Engineer: One glutamine stands out at this site, with three side chains of the starting antibody Fv hydrogen-bonded to it. It lies on a helix of our target, the flagellar export chaperone FlgN from Idiomarina.

The target sequence is: MTVLAPVNELLQEMADSLDTLALLQQRELNAIVDRQHADVNAITEAKEKALARVNQLDQQLAEHPDKEQLKDDPNLAEAVAAIKSTLSNVQHQSQVNEQVVQSTLNSIDQLKQTILQSARKDSLTYDSKGKIR

The starting Fv is: VH: EVQLVQSGAEVKKPGESLKISCKGSGYIFSKHRIGWVRQMPGKGLEWMGYIDLLIDLIRYSEKFKVQVTISADKSISTAYLQWSSLKASDTAMYYCARIARRSELGGALDVWGQGTLVTVSS VL: DIVMTQTPLSLSVTPGQPASISCRSSQSLLDEYGLTHLHWYLQKPGQSPQLLIYEASNRASGVPDRFSGSGSGTDFTLKISRVEAEDVGVYYCMQSLEVPYTFGQGTKVEIK

The two are predicted to dock like this:
């Protein structure tokens, strides 16, 4: 039988895990912009670990025998609200990072189209009338 | 600007009580941890403990757990370090420091108070 | 508790010359996310400590680029590429991986 840590200690770990996730999102953004692909893979793996820990802690809080303290104690209720705000910021940053990845991929696609069109123009020849075929 | 301003120097006798303060400004006080660090005359830095103001949790170094009390009043953005009965061996400089969020500066002590000199002598 | 050991404990440097300070921890400071919980502070004479380096290698805001941190796991180094007069003081490493946070003994740096 495993005894769960006190609710305020679980909340502290939740806050720390969310701060870790926010840090990893910033590193992810920097690695994407700097095109450091190997760093992105390592960051993604670490983000998945941090997110899994957040989910585990959420489940432990939901099943905690003292979970009513989260509503009844004004300080714990305030802490929960602050953690929810941090989670919202993490979710927003995830959308921003996804948009940056899409913009980078679109820019690469634009460059590929420009190169392909340049190659097509270089391969065009004139017929015997001097017109492009 | 982020600042921690501590209460002034204290001269006390053994057995007296004392409560020193650390007031934060320029940031959201209730979202951070405030740590306390002791420096005995001519010696290095010793971490004493912190209060996590977000979740109202206090953690002590075992060495200081029975000797001091850490507390805070969020309504005036102030943390406290308190002795119920001072000893001569408590003579030291005491610093408060903000513990950065992991997303900012990796949990480092990023902002320090100016220190409070406590002198305990007969 | 994690023991932090600094070497040397005292260092006398000619202005403009490099300096190097070692910090060793009794266990790895690398967490499961790849983050290193090692920080460096400078306490100038008569002043409070100030943060120099966080997470082993990142300079705090306003810290000159002649300061650099390196290392991982249990062995860490703070380097000053060219020591200046304002660099005099005591340098401390600190771990924040687990409570209690712990400091090294300090390295006093003086100008020769």
């Amino acid at each position: 039988m495993t005894v769960l840590a006190p609710v305020n200690e679980l909340l502290q770990e939740m806050a720390d895990s969310l701060d870790t996730l926010a840090l990893l999102q910033q590193r992810e953004l920097n690695a994407i912009v700097d095109r450091q692909h190997a760093d992105v893979n390592a960051i993604t793996e670490a983000k998945e670990k941090a997110l899994a820990r957040v989910n585990q802690l959420d489940q432990q809080l939901a099943e905690h025998p003292d979970k009513e303290q989260l509503k009844d104690d004004p300080n714990l209720a305030e802490a929960v609200a602050a953690i929810k705000s941090t989670l919202s910021n993490v979710q927003h940053q995830s959308q921003v990072n996804e948009q940056v990845v899409q913009s980078t991929l679109n820019s690469i696609d634009q460059l590929k189209q420009t190169i392909l069109q340049s190659a097509r123009k270089d391969s065009l020849t004139y017929d015997s009338k001097g017109k492009i075929r | 600007e982020v600042q921690l301003v501590q209460s002034g120097a204290e001269v006390k006798k053994p057995g007296e009580s004392l409560k020193i303060s650390c007031k934060g400004s320029g940031y959201i006080f209730s979202k951070h941890r405030i740590g306390w660090v002791r420096q005995m005359p001519g010696k290095g830095l010793e971490w004493m403990g912190y209060i996590d103001l977000l979740i109202d949790l206090i953690r002590y170094s075992e060495k200081f757990k029975v000797q001091v009390t850490i507390s805070a009043d969020k309504s005036i953005s102030t943390a406290y370090l308190q002795w119920s009965s001072l000893k001569a061996s408590d003579t030291a400089m005491y610093y408060c420091a903000r513990i950065a969020r992991r997303s900012e500066l990796g949990g480092a002590l990023d902002v320090w108070g100016q220190g409070t000199l406590v002198t305990v002598s007969s | 508790d994690i023991v932090m050991t600094q070497t040397p404990l005292s260092l006398s440097v000619t202005p403009g010359q490099p300096a190097s300070i070692s910090c060793r921890s009794s266990q790895s400071l690398l967490d499961e996310y790849g983050l290193t919980h090692l920080h460096w502070y400078l306490q100038k004479p008569g002043q409070s400590p100030q943060l120099l380096i966080y997470e082993a290698s990142n300079r705090a805001s306003g810290v000159p680029d002649r300061f650099s941190g390196s290392g991982s796991g249990t062995d860490f180094t703070l380097k000053i590429s060219r020591v200046e007069a304002e660099d005099v003081g005591v340098y401390y490493c600190m771990q924040s991986l687990e409570v209690p946070y712990t400091f090294g003994q300090g390295t006093k740096v003086e100008i020769k």

Analyst: Every structure and binding outcome here is a computational prediction, not a measurement. HC and LC mark the binder's heavy and light chains, each numbered sequentially.

Engineer: HC Arg101, in CDR-H3, packs against target Asp19 and forms a salt bridge with it. How does R101H affect the bound state?

Analyst: It is predicted to be greatly destabilised, and no reliable pose emerges. Histidine is shorter and mostly neutral, so it probably cannot maintain the charge pair.

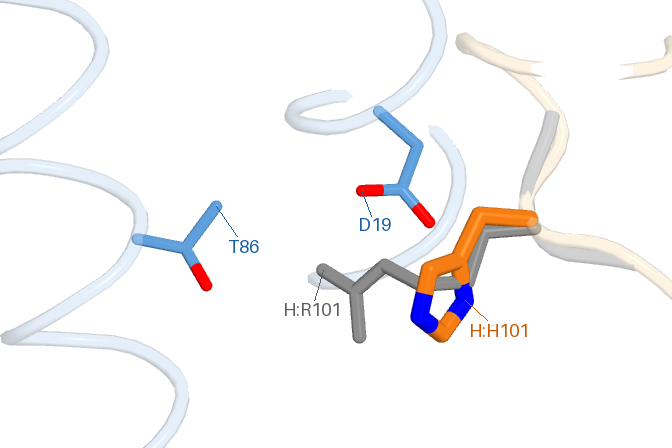
HC R101H laid onto the earlier pose, with the old side chain gray, the new one orange, and target Asp19 and Thr86 blue. The close-ups each come from a single predicted structure, whose polar contacts are dashed; the text counts only contacts that most of the models share.

Engineer: HC Leu57, in CDR-H2, rests against target Glu9 and Gln12. What does L57Q do to binding?

Analyst: It sharply weakens predicted binding, leaving the pose uncertain. A polar amide may be a poor substitute for leucine against the carbon stems of those side chains.

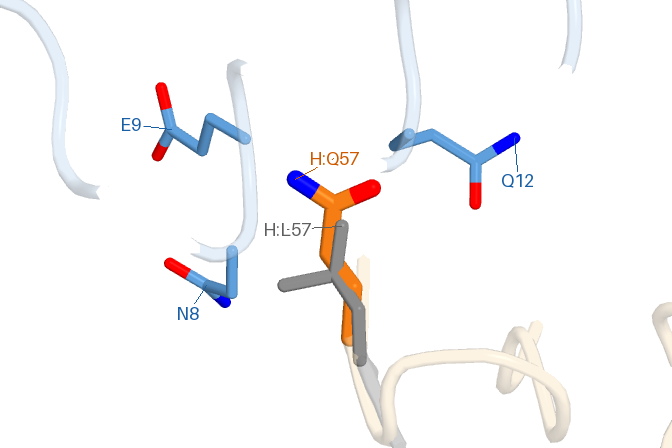
HC L57Q with target Asn8, Glu9 and Gln12.

Engineer: HC Tyr50, in CDR-H2, hydrogen-bonds to that central glutamine, target Gln12. Should Y50F go into affinity maturation?

Analyst: No; it is expected to undermine binding. Phenylalanine only grazes Gln12. HC Leu54 gains contact with target Ala82, but that apparently cannot make up for the missing hydroxyl.

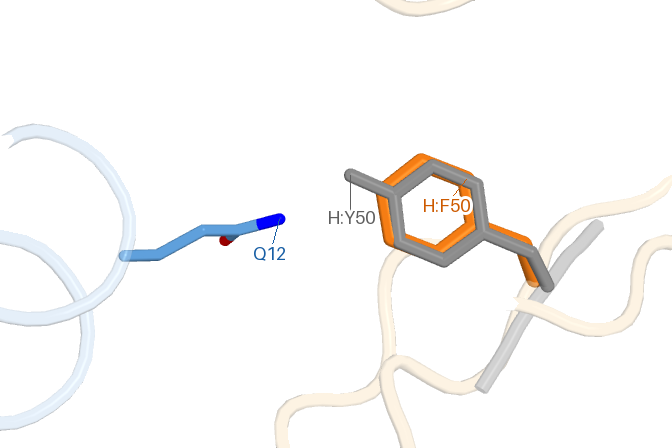
HC Y50F with target Gln12.

Engineer: HC Lys31, in CDR-H1, has no consistent target contact. Does K31R strengthen binding?

Analyst: Yes, predicted binding strengthens, and this design becomes the running best. Arginine brushes target Ala82, HC Lys74 gains a hydrogen bond to target Asn75, and HC Arg102 loses one to target Thr20. These contacts do not clearly explain the gain.

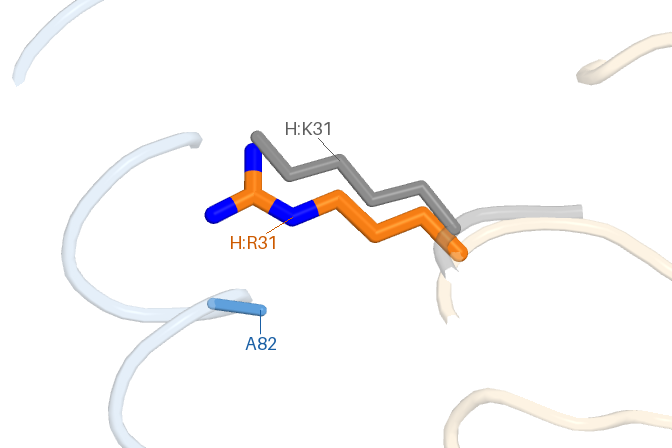
HC K31R with target Ala82.

Engineer: From that light touch on target Ala82, give a verdict on HC R31G: tighter, looser or the same?

Analyst: Looser, by prediction. Glycine makes no lasting contact, although HC Ile55 now meets target Ala79 and HC Lys74 forms a salt bridge with target Glu78. Glycine may leave the loop too flexible.

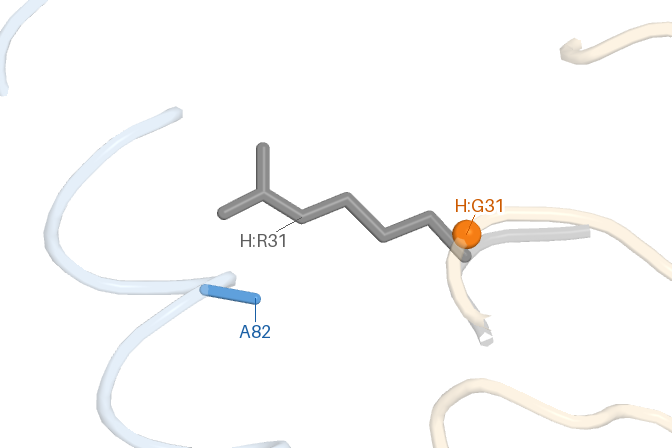
HC R31G with target Ala82.

Engineer: Back to HC Leu57, lying against target Glu9 and Gln12. How would you characterise the impact of L57V?

Analyst: The modelled bound state is destabilised. Valine keeps Gln12 but contacts target Asn8 instead of Glu9. Alongside the glutamine result, this suggests that both nonpolar character and leucine's reach matter.

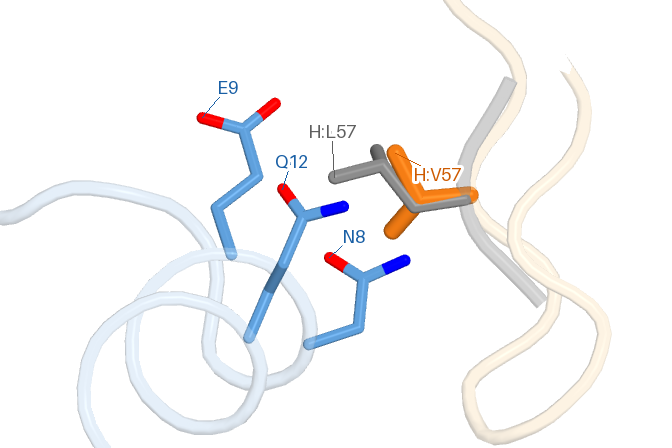
HC L57V with target Asn8, Glu9 and Gln12.

Engineer: HC Arg102, in CDR-H3, lies against target Asp16 in a salt bridge. What does R102S do?

Analyst: It weakens computed binding. Serine loses Asp16 and only skims target Leu23, probably lacking the length and charge to engage the aspartate.

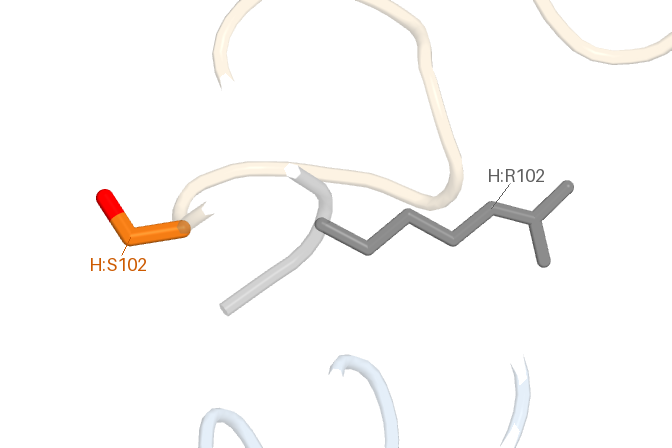
HC R102S, with the old binder laid onto the new pose.

Engineer: LC Leu35, in CDR-L1, sits against target Leu23. Should L35W be taken forward?

Analyst: No; it is predicted to undermine binding severely. Tryptophan touches target Thr20, Leu23, Leu24 and Arg27, but HC Arg102 loses its salt bridge to target Asp16. The bulky ring may shift the binder, gaining local contact at a cost elsewhere.

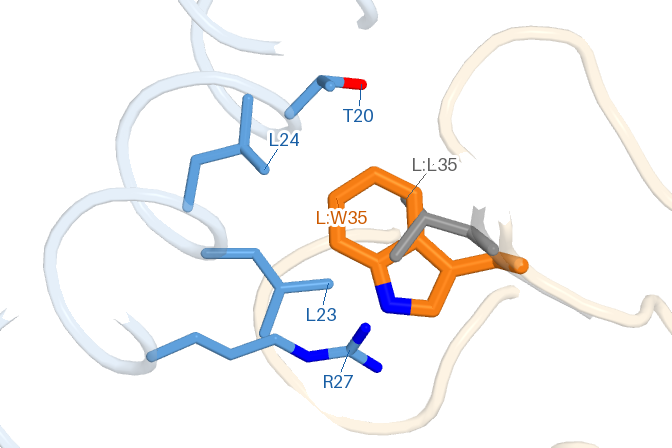
LC L35W with target Thr20, Leu23, Leu24 and Arg27.

Engineer: Does LC L35D, replacing the same leucine beside target Leu23, strengthen binding?

Analyst: No, predicted binding gets much weaker, with no dependable pose. Burying a carboxylate against leucine is probably costly, so a moderately sized nonpolar residue seems to fit best.

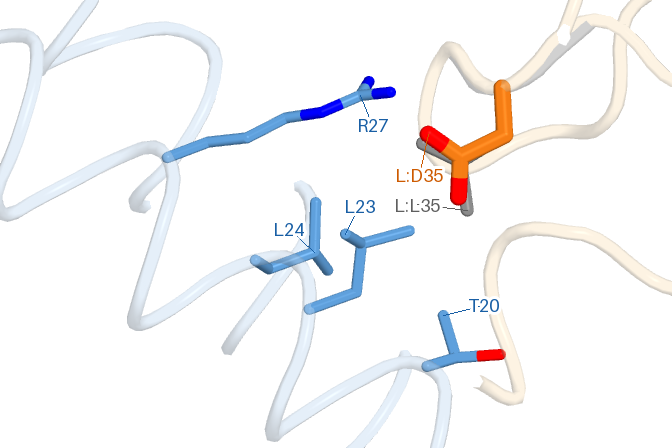
LC L35D laid onto the earlier pose, with target Thr20, Leu23, Leu24 and Arg27.

Engineer: HC Arg59, in CDR-H2, hydrogen-bonds to target Gln12. Is R59Q tighter, looser or the same?

Analyst: Looser, as modelled. Glutamine hardly reaches Gln12. It also removes a positive charge near target Glu9, so length, charge or both may matter.

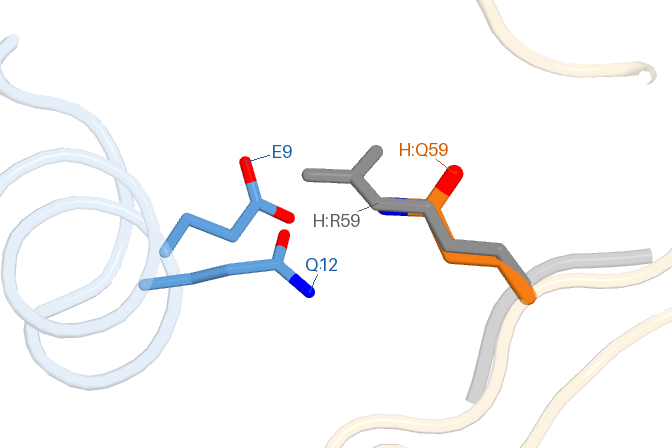
HC R59Q with target Glu9 and Gln12.

Engineer: HC Arg101 still pairs with target Asp19 in the running best. How does R101L affect the bound state?

Analyst: It is strongly destabilised in the prediction, and the binder cannot be placed reliably. Leucine offers a carbon surface but no charge, which suggests that packing alone does not satisfy Asp19.

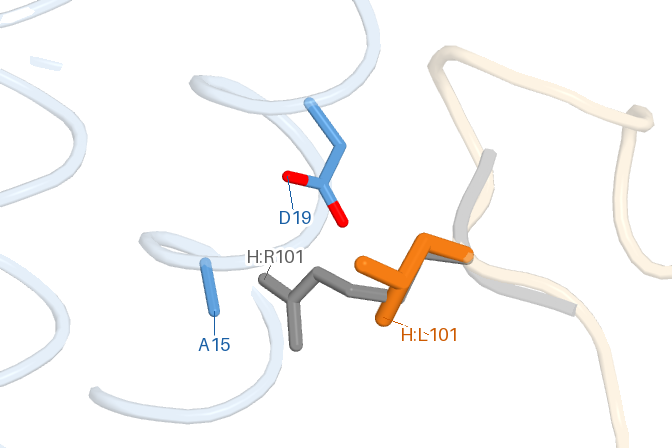
HC R101L laid onto the earlier pose, with target Ala15 and Asp19.

Engineer: HC Asp56, in CDR-H2, touches target Asn75 and hydrogen-bonds to it. What does D56G do to binding?

Analyst: Nothing notable; predicted binding holds steady, and the running best keeps aspartate. Glycine makes no persistent contact. Perhaps water replaces that hydrogen bond at little cost.

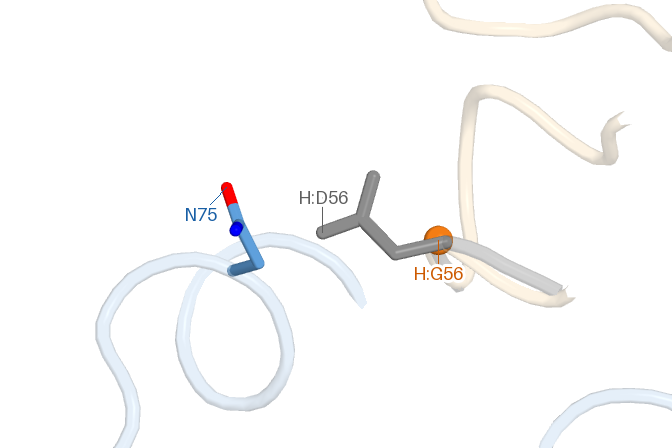
HC D56G with target Asn75.

Engineer: HC R101F puts a ring in place of the arginine paired with target Asp19. Should it go into affinity maturation?

Analyst: No; it is expected to damage binding badly, and no trustworthy pose remains. Like histidine and leucine, phenylalanine lacks arginine's long, positively charged side chain, the likely common cause.

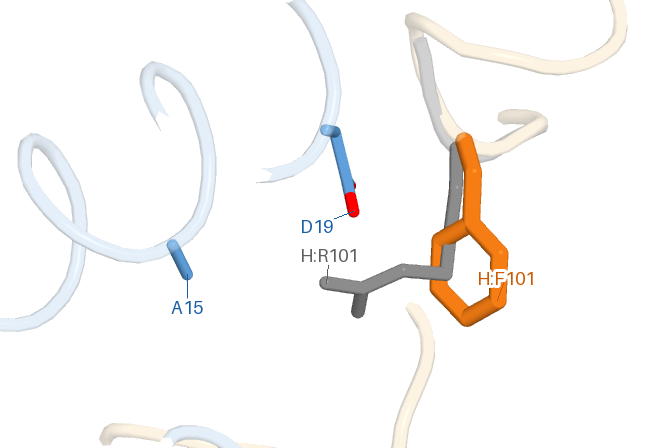
HC R101F laid onto the earlier pose, with target Ala15 and Asp19.

Engineer: HC Arg33, in CDR-H1, leans on target Gln12 and forms a salt bridge with target Asp16. Does R33L strengthen binding?

Analyst: No, computed binding gets far weaker, and the pose is unresolved. Arginine seems to tie together neighbouring turns of the helix, whereas leucine cannot pair with the acid.

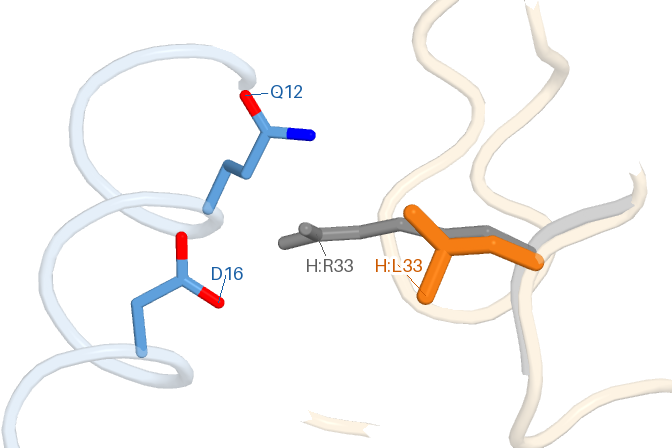
HC R33L laid onto the earlier pose, with target Gln12 and Asp16.

Engineer: HC Ser30, in CDR-H1, just grazes target Glu78. What is your verdict on S30R?

Analyst: About the same predicted binding, so the mutation is not carried forward. Arginine does pack against Glu78 and form a salt bridge. The cost of immobilising it and stripping away water may cancel the benefit.

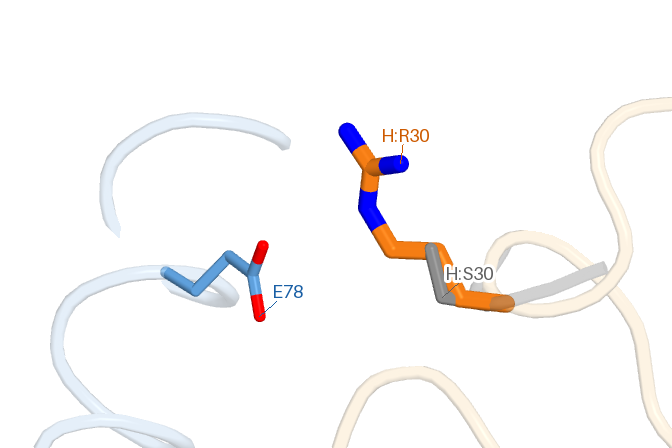
HC S30R with target Glu78.

Engineer: Return to HC Arg102 and its salt bridge with target Asp16. What is the impact of R102K?

Analyst: The modelled bound state is essentially unaltered, and arginine stays. Lysine still lies against Asp16, though without the salt bridge. Given the serine result, a long, positive side chain may be enough.

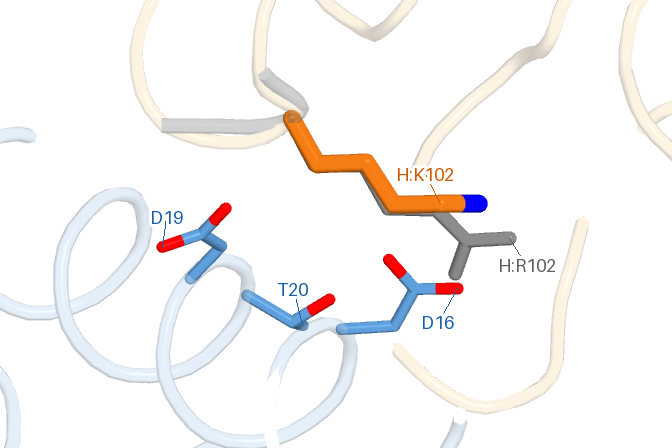
HC R102K with target Asp16, Asp19 and Thr20.

Engineer: HC Ile55, in CDR-H2, nestles against target Leu11 and Gln12. What does I55V do to binding?

Analyst: It strengthens predicted binding, and this design becomes the running best. Valine retains both contacts and adds packing and a backbone hydrogen bond with target Asn8, while HC Arg59 loses its hydrogen bond to Gln12. The smaller side chain may let the loop settle closer to the helix.

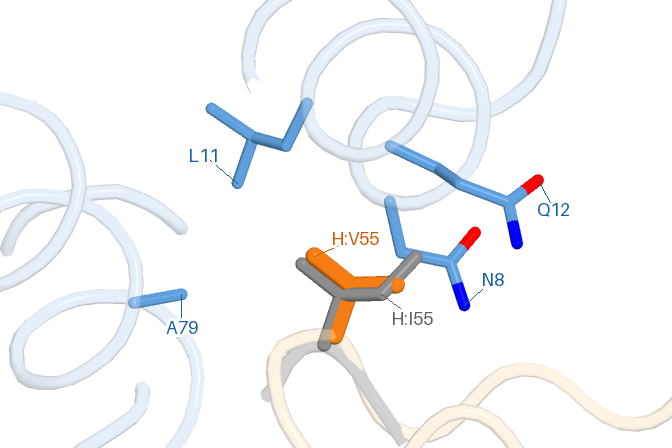
HC I55V with target Asn8, Leu11, Gln12 and Ala79.

Engineer: Which design ranks highest overall?

Analyst: The one carrying HC K31R and HC I55V. It is predicted to bind far better than the start, with a confidently modelled interface.

Its sequence is: VH: EVQLVQSGAEVKKPGESLKISCKGSGYIFSRHRIGWVRQMPGKGLEWMGYIDLLVDLIRYSEKFKVQVTISADKSISTAYLQWSSLKASDTAMYYCARIARRSELGGALDVWGQGTLVTVSS VL: DIVMTQTPLSLSVTPGQPASISCRSSQSLLDEYGLTHLHWYLQKPGQSPQLLIYEASNRASGVPDRFSGSGSGTDFTLKISRVEAEDVGVYYCMQSLEVPYTFGQGTKVEIK

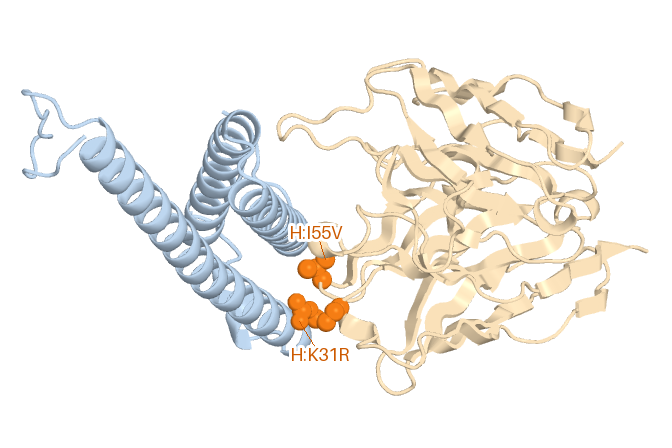
The whole final complex, with the target pale blue, the binder pale orange, and the HC K31R and I55V side chains as orange spheres.

Engineer: What does this target want from a binder?

Analyst: The predictions favor long, positive side chains facing its acidic helix: HC Arg101 at target Asp19, and HC Arg33 plus arginine or lysine at HC position 102 at target Asp16. Around target Gln12, they favor the HC Tyr50 hydroxyl, leucine at HC position 57 and the compact HC Val55. Arginine is also preferred at HC position 59, which pairs with target Glu9 in the final design, and at HC position 31, for less obvious reasons. Target Leu23 is best matched by a medium-sized nonpolar residue, LC Leu35.

HC positions 30 and 56 look more tolerant, on one mutation each. The predictions argue against removing the positive charges facing the aspartates, putting polar groups in place of either contacting leucine, using glycine at HC position 31, or crowding LC position 35 with a large ring. An added contact does not by itself mean better predicted binding.